# Fitting a minibinder to the loops of a Burkholderia protein

The surface covered by this binder was made of loops, with an exposed tyrosine, a tryptophan near an arginine, and a stretch of polar side chains and backbone groups. It belonged to the target, a Peptidase C51 domain-containing protein from Burkholderia. All structures and binding effects described here were computed, not measured.

Target sequence: MAACRHRAPPVARGADGARADLAEARAGVSFFTNPSRKTEYGLTSIARMDQRIVPARGEPHAGGGHPAWMRVALAEQGVRRCGRGESNPRIVEYNGCTNLVGYDDKVSWCSSFVNWCFSRVGIAATGSALARSWLEWGRALSEPAYGCVAVLMRDRPTSWKGHVGFYLRHDDERVYLFGGNQRGAVREYAYVRSRLLSYRWPDERGLS

Starting minibinder, 69 residues: MDEEAKKMFEKMKKQLMKELKGNPELKKEAEELFKKGFPEEEFDELLKKLTKKQAELLVAMYEYYEQMQ

A model of the two together, with the target as the first chain:
């Protein structure tokens, strides 16, 4: 009666059963066969779960390594919202980084996840469950960098609605984010690029 | 229909009303919003007047409301 499969993030790929699961679910769609198709945006999310995230060109810092919060985020891959009547305690933990402490996995938790990732590496975040709270966080980038926070509109530019995740890459039509509550899970997912509102990076106060 | 969402909605409403205790005008505006079923423009206008915590509660409350539809 496991109505919800919690991905407890072990040190390794314990939830790789979920990863292998996703790979199997996507095997028929094939990892390599359709690099240009729109389903590739979702399929690429699964393929990127193998930890070989291609860094965005023009990262804002030298060094060239993954930002520390990205390693934290990627280790959470596969954490997903439970079905009706249950709540994933890992997602409840993410919400605890915001004013929604103690609330279940049925509210939008994309911002909670990003807050949680930064908390794990000691970077001050928004403390808010609102995706658009990130529009005032850190510094804006004119060009995206791997692991920057990407803020997307939902509905209208003036609406309260939004989405937030960590930038992986983009093409002419889509931006690819790694984040929480992307189809109910921590995973890669692609969005129409015109939804992009801002790319954000931690200011110096958060990076020390 | 969704009894869990309704329970959470009422829990959040109670918490939001407590947060608005010191501002009867906003409390009244929120109550009217609830009665009207969260019309989008009034929702957006109310959000502009709220503190961060109040806005997070109202948004989460709306998300439970949506699940009750």
């Amino acid at each position: 009666m496991a109505a919800c499969r919690h991905r407890a993030p072990p040190v390794a790929r314990g939830a790789d059963g979920a990863r292998a699961d996703l790979a199997e679910a996507r095997a028929g769609v094939s990892f390599f066969t359709n690099p240009s198709r729109k389903t590739e945006y979702g399929l690429t999310s699964i393929a990127r779960m193998d930890q070989r995230i291609v860094p965005a060109r023009g990262e804002p810092h030298a060094g060239g390594g993954h930002p520390a919060w990205m390693r934290v985020a990627l280790a959470e891959q596969g954490v997903r919202r439970c079905g009706r009547g249950e709540s994933n305690p890992r997602i409840v933990e993410y919400n605890g980084c915001t004013n929604l402490v103690g609330y279940d996995d049925k509210v939008s938790w994309c911002s909670s996840f990003v807050n949680w990732c930064f908390s794990r590496v000691g970077i001050a975040a928004t403390g808010s469950a609102l995706a658009r709270s990130w529009l005032e966080w850190g510094r804006a980038l004119s060009e995206p960098a791997y692991g920057c926070v990407a803020v997307l509109m939902r509905d209208r530019p003036t609406s309260w609605k939004g989405h937030v995740g960590f930038y992986l890459r983009h093409d002419d039509e889509r931006v690819y984010l790694f984040g929480g509550n992307q189809r109910g899970a921590v995973r890669e997912y692609a969005y129409v690029r015109s939804r992009l509102l801002s790319y954000r990076w931690p200011d110096e106060r958060g990076l020390s | 229909m969704d009894e869990e969402a309704k329970k959470m909605f009422e829990k959040m409403k109670k918490q939001l009303m407590k947060e608005l205790k010191g501002n009867p005008e906003l409390k009244k505006e929120a109550e009217e919003l609830f009665k009207k079923g969260f019309p989008e423009e009034e929702f957006d206008e109310l959000l502009k007047k709220l503190t961060k915590k109040q806005a997070e509660l109202l948004v989460a409350m709306y998300e439970y409301y949506e699940q009750m539809q």

Each round mutated the parent sequence, meaning the best design so far, and ranked the variant against it.

## The binder's helices and the loops they faced

Round 1 changed M to Q at position 12, which was predicted to be very harmful to binding. The methionine, in binder helix 1, had rested against target Y103, and the variant could not be placed reliably on the target. Glutamine is similar in size but polar, so it probably made a poor neighbor for the ring.

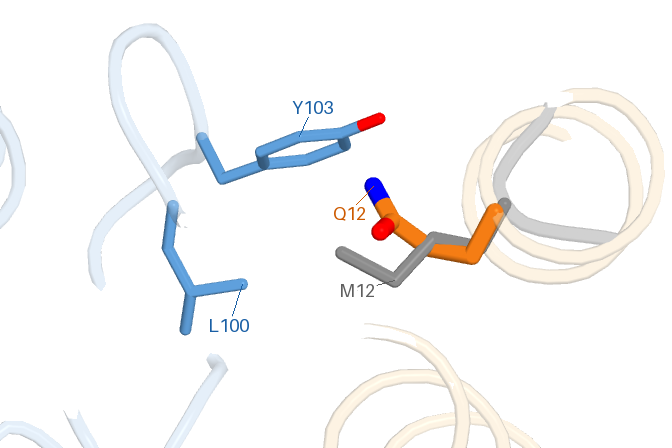
M to Q at position 12, laid onto the parent's pose near target L100 and Y103, with the old side chain gray, the new one orange and target residues blue. Dashes in these pictures mark polar contacts in a single prediction; the description keeps to bonds found in a majority of the models.

Round 2 tried Y to P at position 64, and modelled binding fell sharply. This helix 4 tyrosine had hydrogen-bonded to target D104 and leaned on V107. No dependable complex emerged with proline, which lacks both ring aromaticity and a hydroxyl, and also tends to break helices.

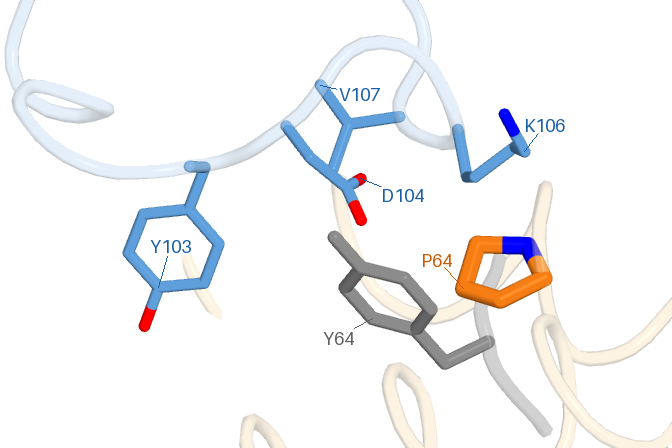
Y to P at position 64, with target Y103, D104, K106 and V107.

Round 3 combined D to Y at position 2 with A to F at position 55, and the computed change in binding was a large decrease. Binder D2, in a loop, had only grazed target R84, as A55 in helix 4 had grazed target L130. The variant's placement was uncertain. A bulky ring may not have fitted at 55, but neither mutation was tested alone.

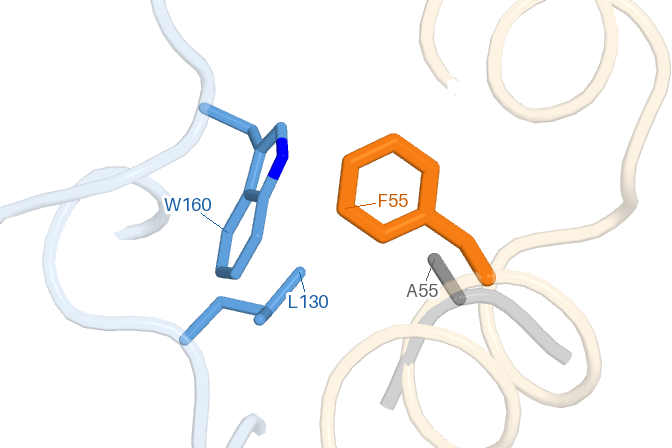
A to F at position 55, with target L130 and W160.

Round 4 paired F to M at position 43 with E to L at position 63, and the prediction was roughly unchanged binding. Methionine kept the helix 3 contact with target W160, while leucine in helix 4 touched target S108 without glutamate's hydrogen bonds. The binder shifted: among other changes, its E66 gained a salt bridge to target R154 and its E56 lost bonds to the target backbone. Gains may have offset losses, and the parent sequence stayed.

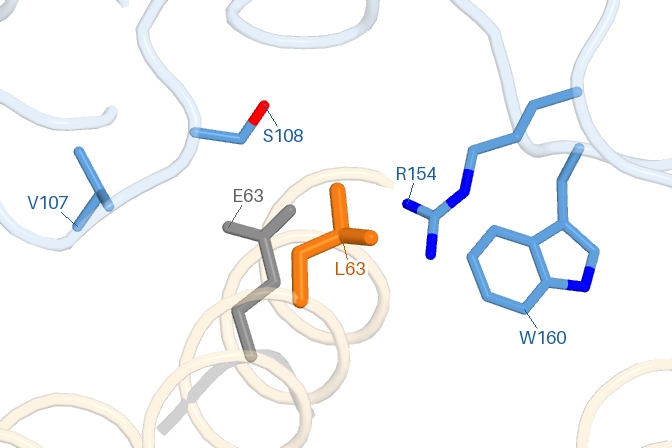
E to L at position 63, with target V107, S108, R154 and W160.

In round 5, E to S at position 4 yielded a binder predicted to match the parent sequence. This helix 1 glutamate had no consistent target partner, and serine only brushed target D104, so little seemed to be at stake. The mutation was not kept.

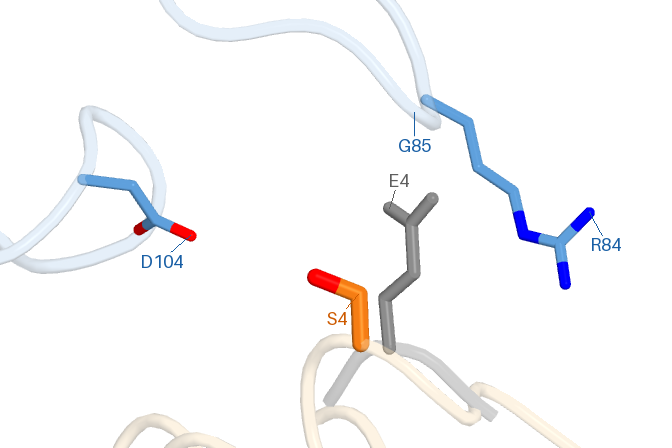
E to S at position 4, with target R84, G85 and D104.

Round 6 made Q to Y at position 15 and E to T at position 56, together computed to be harmful to binding. In helix 1, Q15 had hydrogen-bonded to target Y103. In helix 4, E56 had bonded to target N99, S128 and the backbone of A129. The variant had no trustworthy placement. Short, branched, uncharged threonine may have failed to sustain that network, though the new tyrosine could also have been responsible.

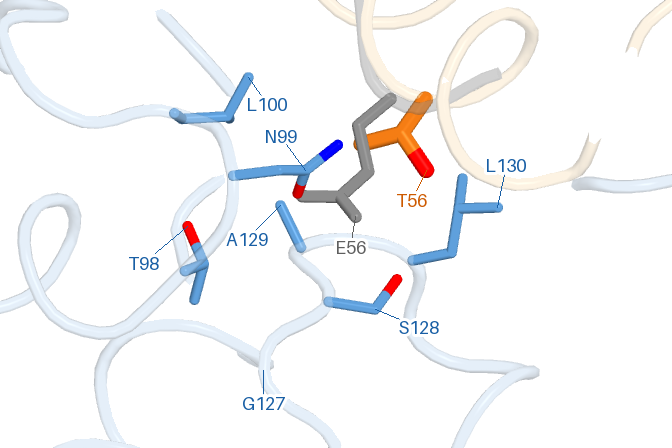
E to T at position 56, with target N99, S128, A129 and L130.

Round 7 changed M to E at position 8, and predicted binding went far down. This helix 1 methionine had also lain against target Y103. The variant's bound arrangement was unresolved, but replacing a greasy contact with a negative charge, near target D104, was plausibly costly.

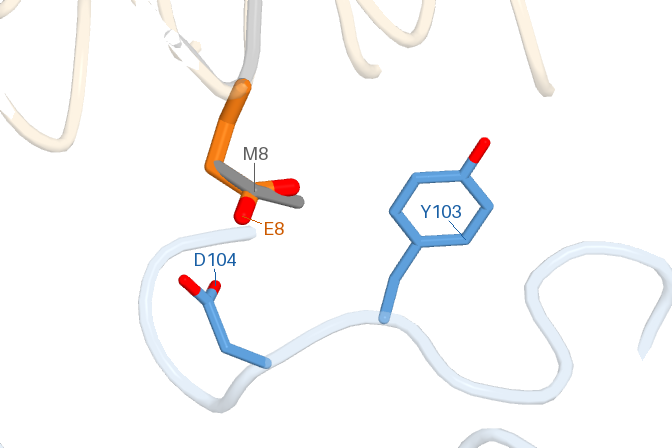
M to E at position 8, laid onto the parent's pose beside target Y103 and D104.

Round 8 brought Y to I at position 62 and E to Q at position 63, for a modelled decrease in binding. These helix 4 residues had respectively contacted target W160 and hydrogen-bonded to target S108. Losing the ring or the charge might have mattered, but the variant gave no reliable structure to inspect. The starting design was still the parent sequence.

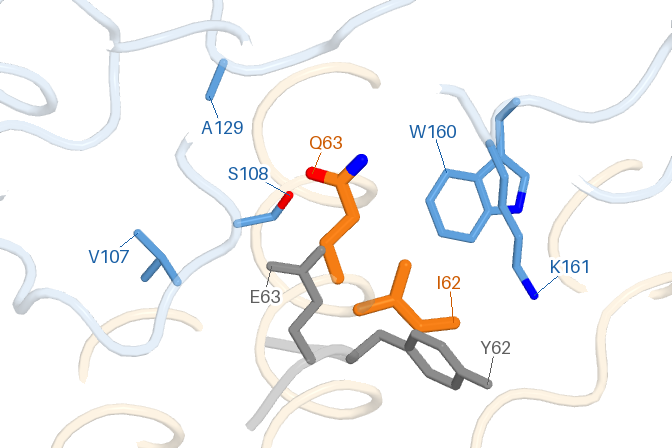
Y to I at position 62 and E to Q at position 63, with target S108, W160 and K161.

## The polar site at target N99 and the patch at R156

Round 9 changed E to D at position 56, which was expected to strengthen binding greatly. Aspartate kept the hydrogen bonds to target N99, S128 and the A129 backbone, while giving up the N99 backbone bond and the L130 contact. The contacts alone did not explain the gain, although the same charge on a shorter arm may have fitted with less strain. This became the parent sequence.

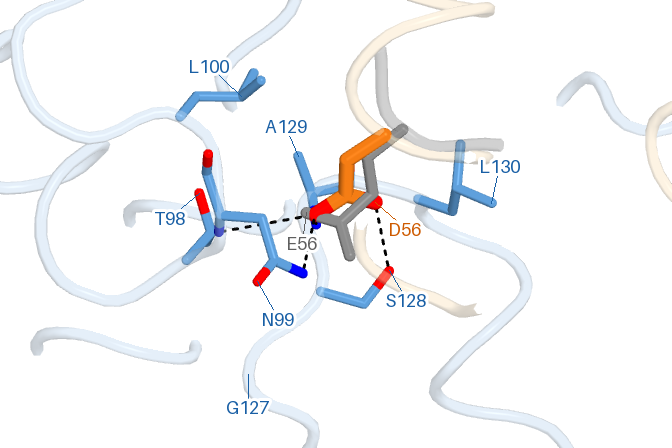
E to D at position 56, with target N99, S128, A129 and L130.

In round 10, K to E at position 53 yielded a predicted looser binder and was dropped. Both side chains lay against target N99 from helix 4, so the contacts offered no explanation. One possibility was that another negative charge, a helical turn from binder D56, was unfavorable.

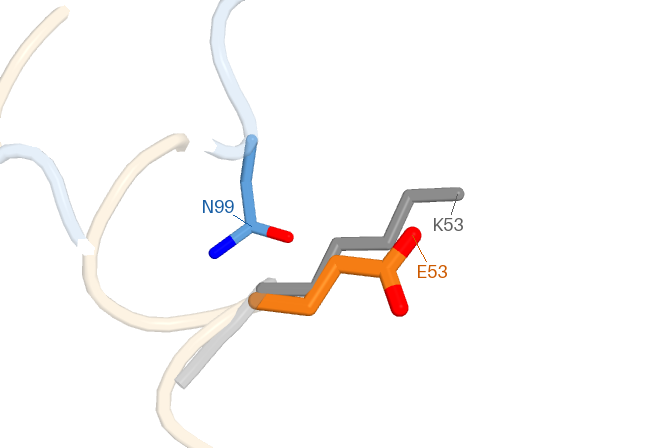
K to E at position 53, with target N99.

Round 11 tried D to E at position 44, which was beneficial for modelled binding. This helix 3 residue kept its salt bridge to target R156 and now also reached W160. The extra methylene apparently added contact without sacrificing the charge pair, and E44 was carried forward.

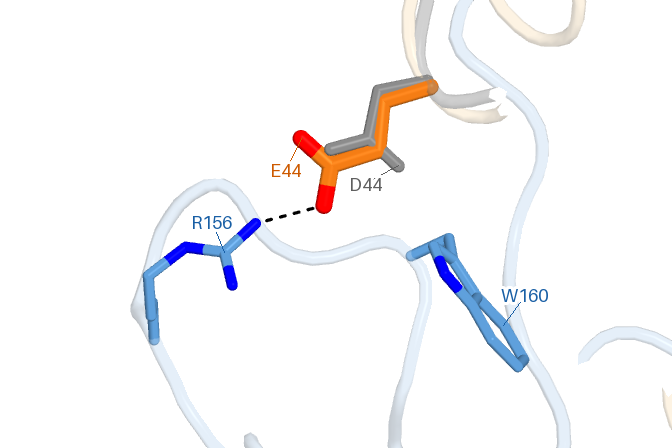
D to E at position 44, with the old binder laid onto the new pose near target R156 and W160.

Round 12 combined K to Q at position 48 with D to E at position 56, and computed binding dropped steeply. Position 48, in helix 3, had no lasting target contact either way. Glutamate at 56 recovered its earlier contacts, while binder E44 lost touch with target W160. Given round 9, the longer acid was the likelier cause, and the parent sequence stayed.

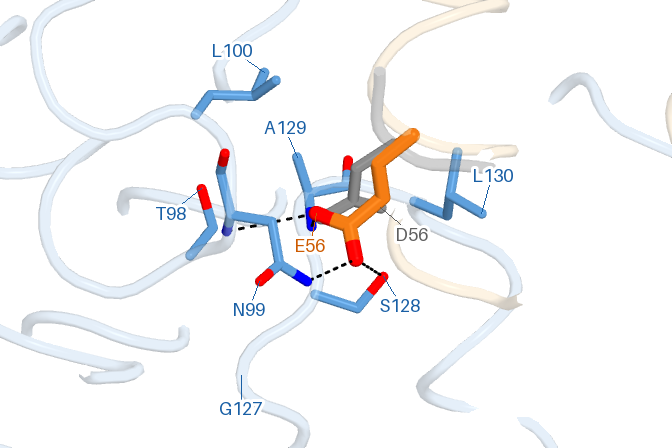
D to E at position 56, with target N99, S128, A129 and L130.

## The target's Y103 ring and T126 loop

Round 13 made M to A at position 12 and K to Q at position 52, and the predicted change in binding was an increase. In helix 4, position 52 traded the parent's salt bridge with target E136 for hydrogen bonds to the T126 and G127 backbone and contact with S128. Alanine still touched target Y103, and binder Q15, A60 and Y64 now pressed against that ring too. A smaller residue may have let Y103 settle closer, but neither mutation was isolated. Both were kept.

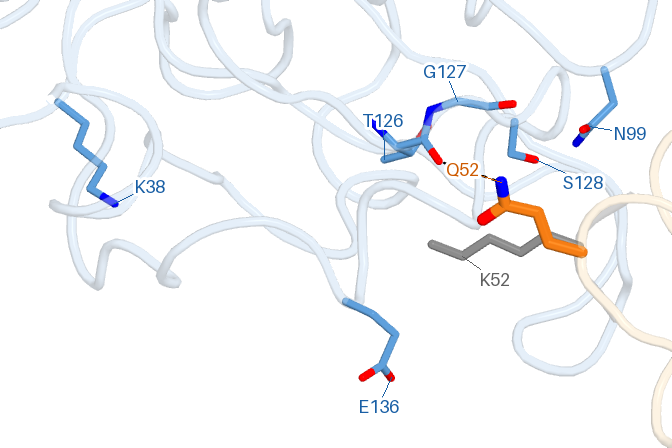
K to Q at position 52, with target T126, G127, S128 and E136.

Round 14 changed Q to A at position 52, which was expected to leave binding about the same. Alanine lost the backbone hydrogen bonds and only skimmed target N99. Those bonds therefore seemed dispensable, suggesting that the previous gain came from alanine at 12 or from removing the lysine. The parent sequence retained Q52.

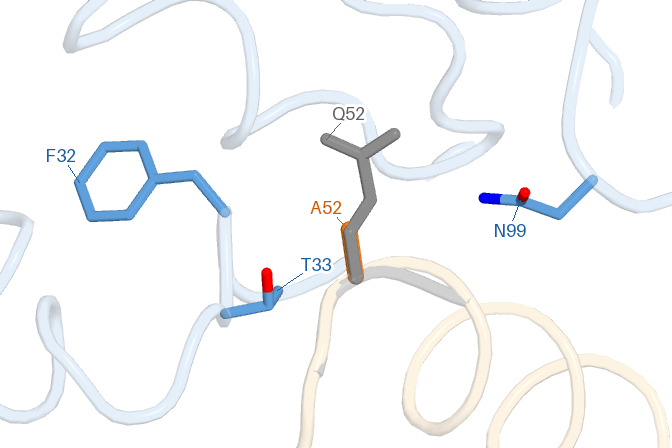
Q to A at position 52, with the old binder laid onto the new pose near target F32, T33 and N99.

In round 15, A to V at position 12 and Y to V at position 64 yielded a binder modelled as looser, and neither was kept. Valine at 12 still met target Y103. Valine at 64 lost the contacts with target Y103 and D104 and scarcely reached V107, while binder A60 also parted from Y103. Losing the tyrosine was a plausible cause, though added bulk at 12 could have contributed.

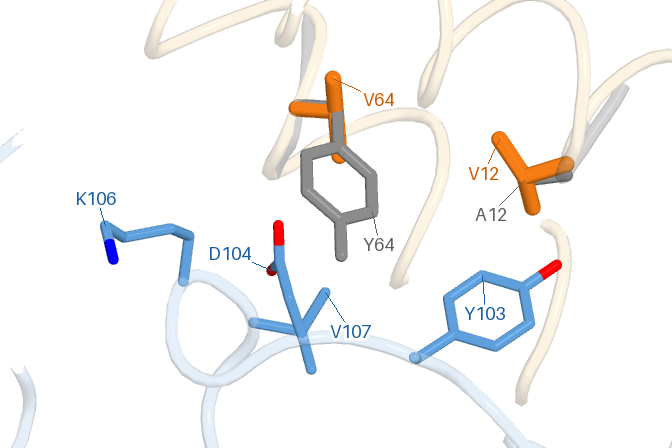
A to V at position 12 and Y to V at position 64, with target Y103, D104, K106 and V107.

## The whole interface

The best design came from round 13 and differed from the start by A12, E44, Q52 and D56. It ranked far above the start in predicted binding, and its interface was modelled with confidence.

Final sequence: MDEEAKKMFEKAKKQLMKELKGNPELKKEAEELFKKGFPEEEFEELLKKLTQKQADLLVAMYEYYEQMQ

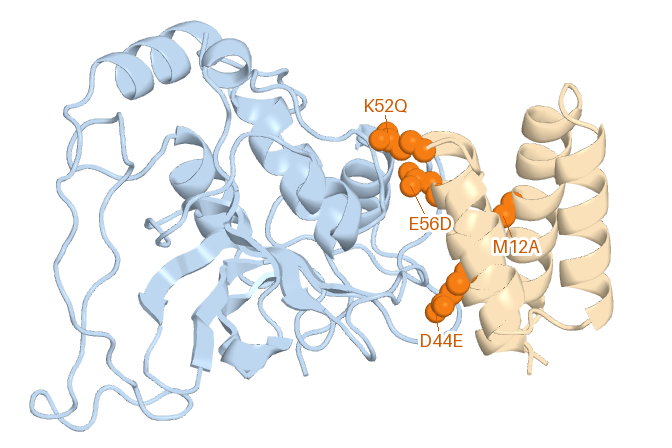
The final complex, with the target pale blue, the binder pale orange and side chains that differ from the start as orange spheres.

Around target Y103, the predictions favored nonpolar side chains at binder positions 8 and 12, with methionine and alanine in the best design, and a tyrosine at 64 that also bonded to target D104. At target N99, S128 and A129, they strongly preferred the short acid, aspartate, at 56. At target R156 they preferred the longer glutamate at 44, which joined binder F43, L47, V59 and Y62 around target W160.

Binder positions 4 and 52 tolerated smaller side chains. The predictions argued against glutamate at 8 or 53, glutamine at 12 and proline at 64, and, less certainly because they came in pairs, against a bulky ring at 55 or losing the aromatic ring at 62.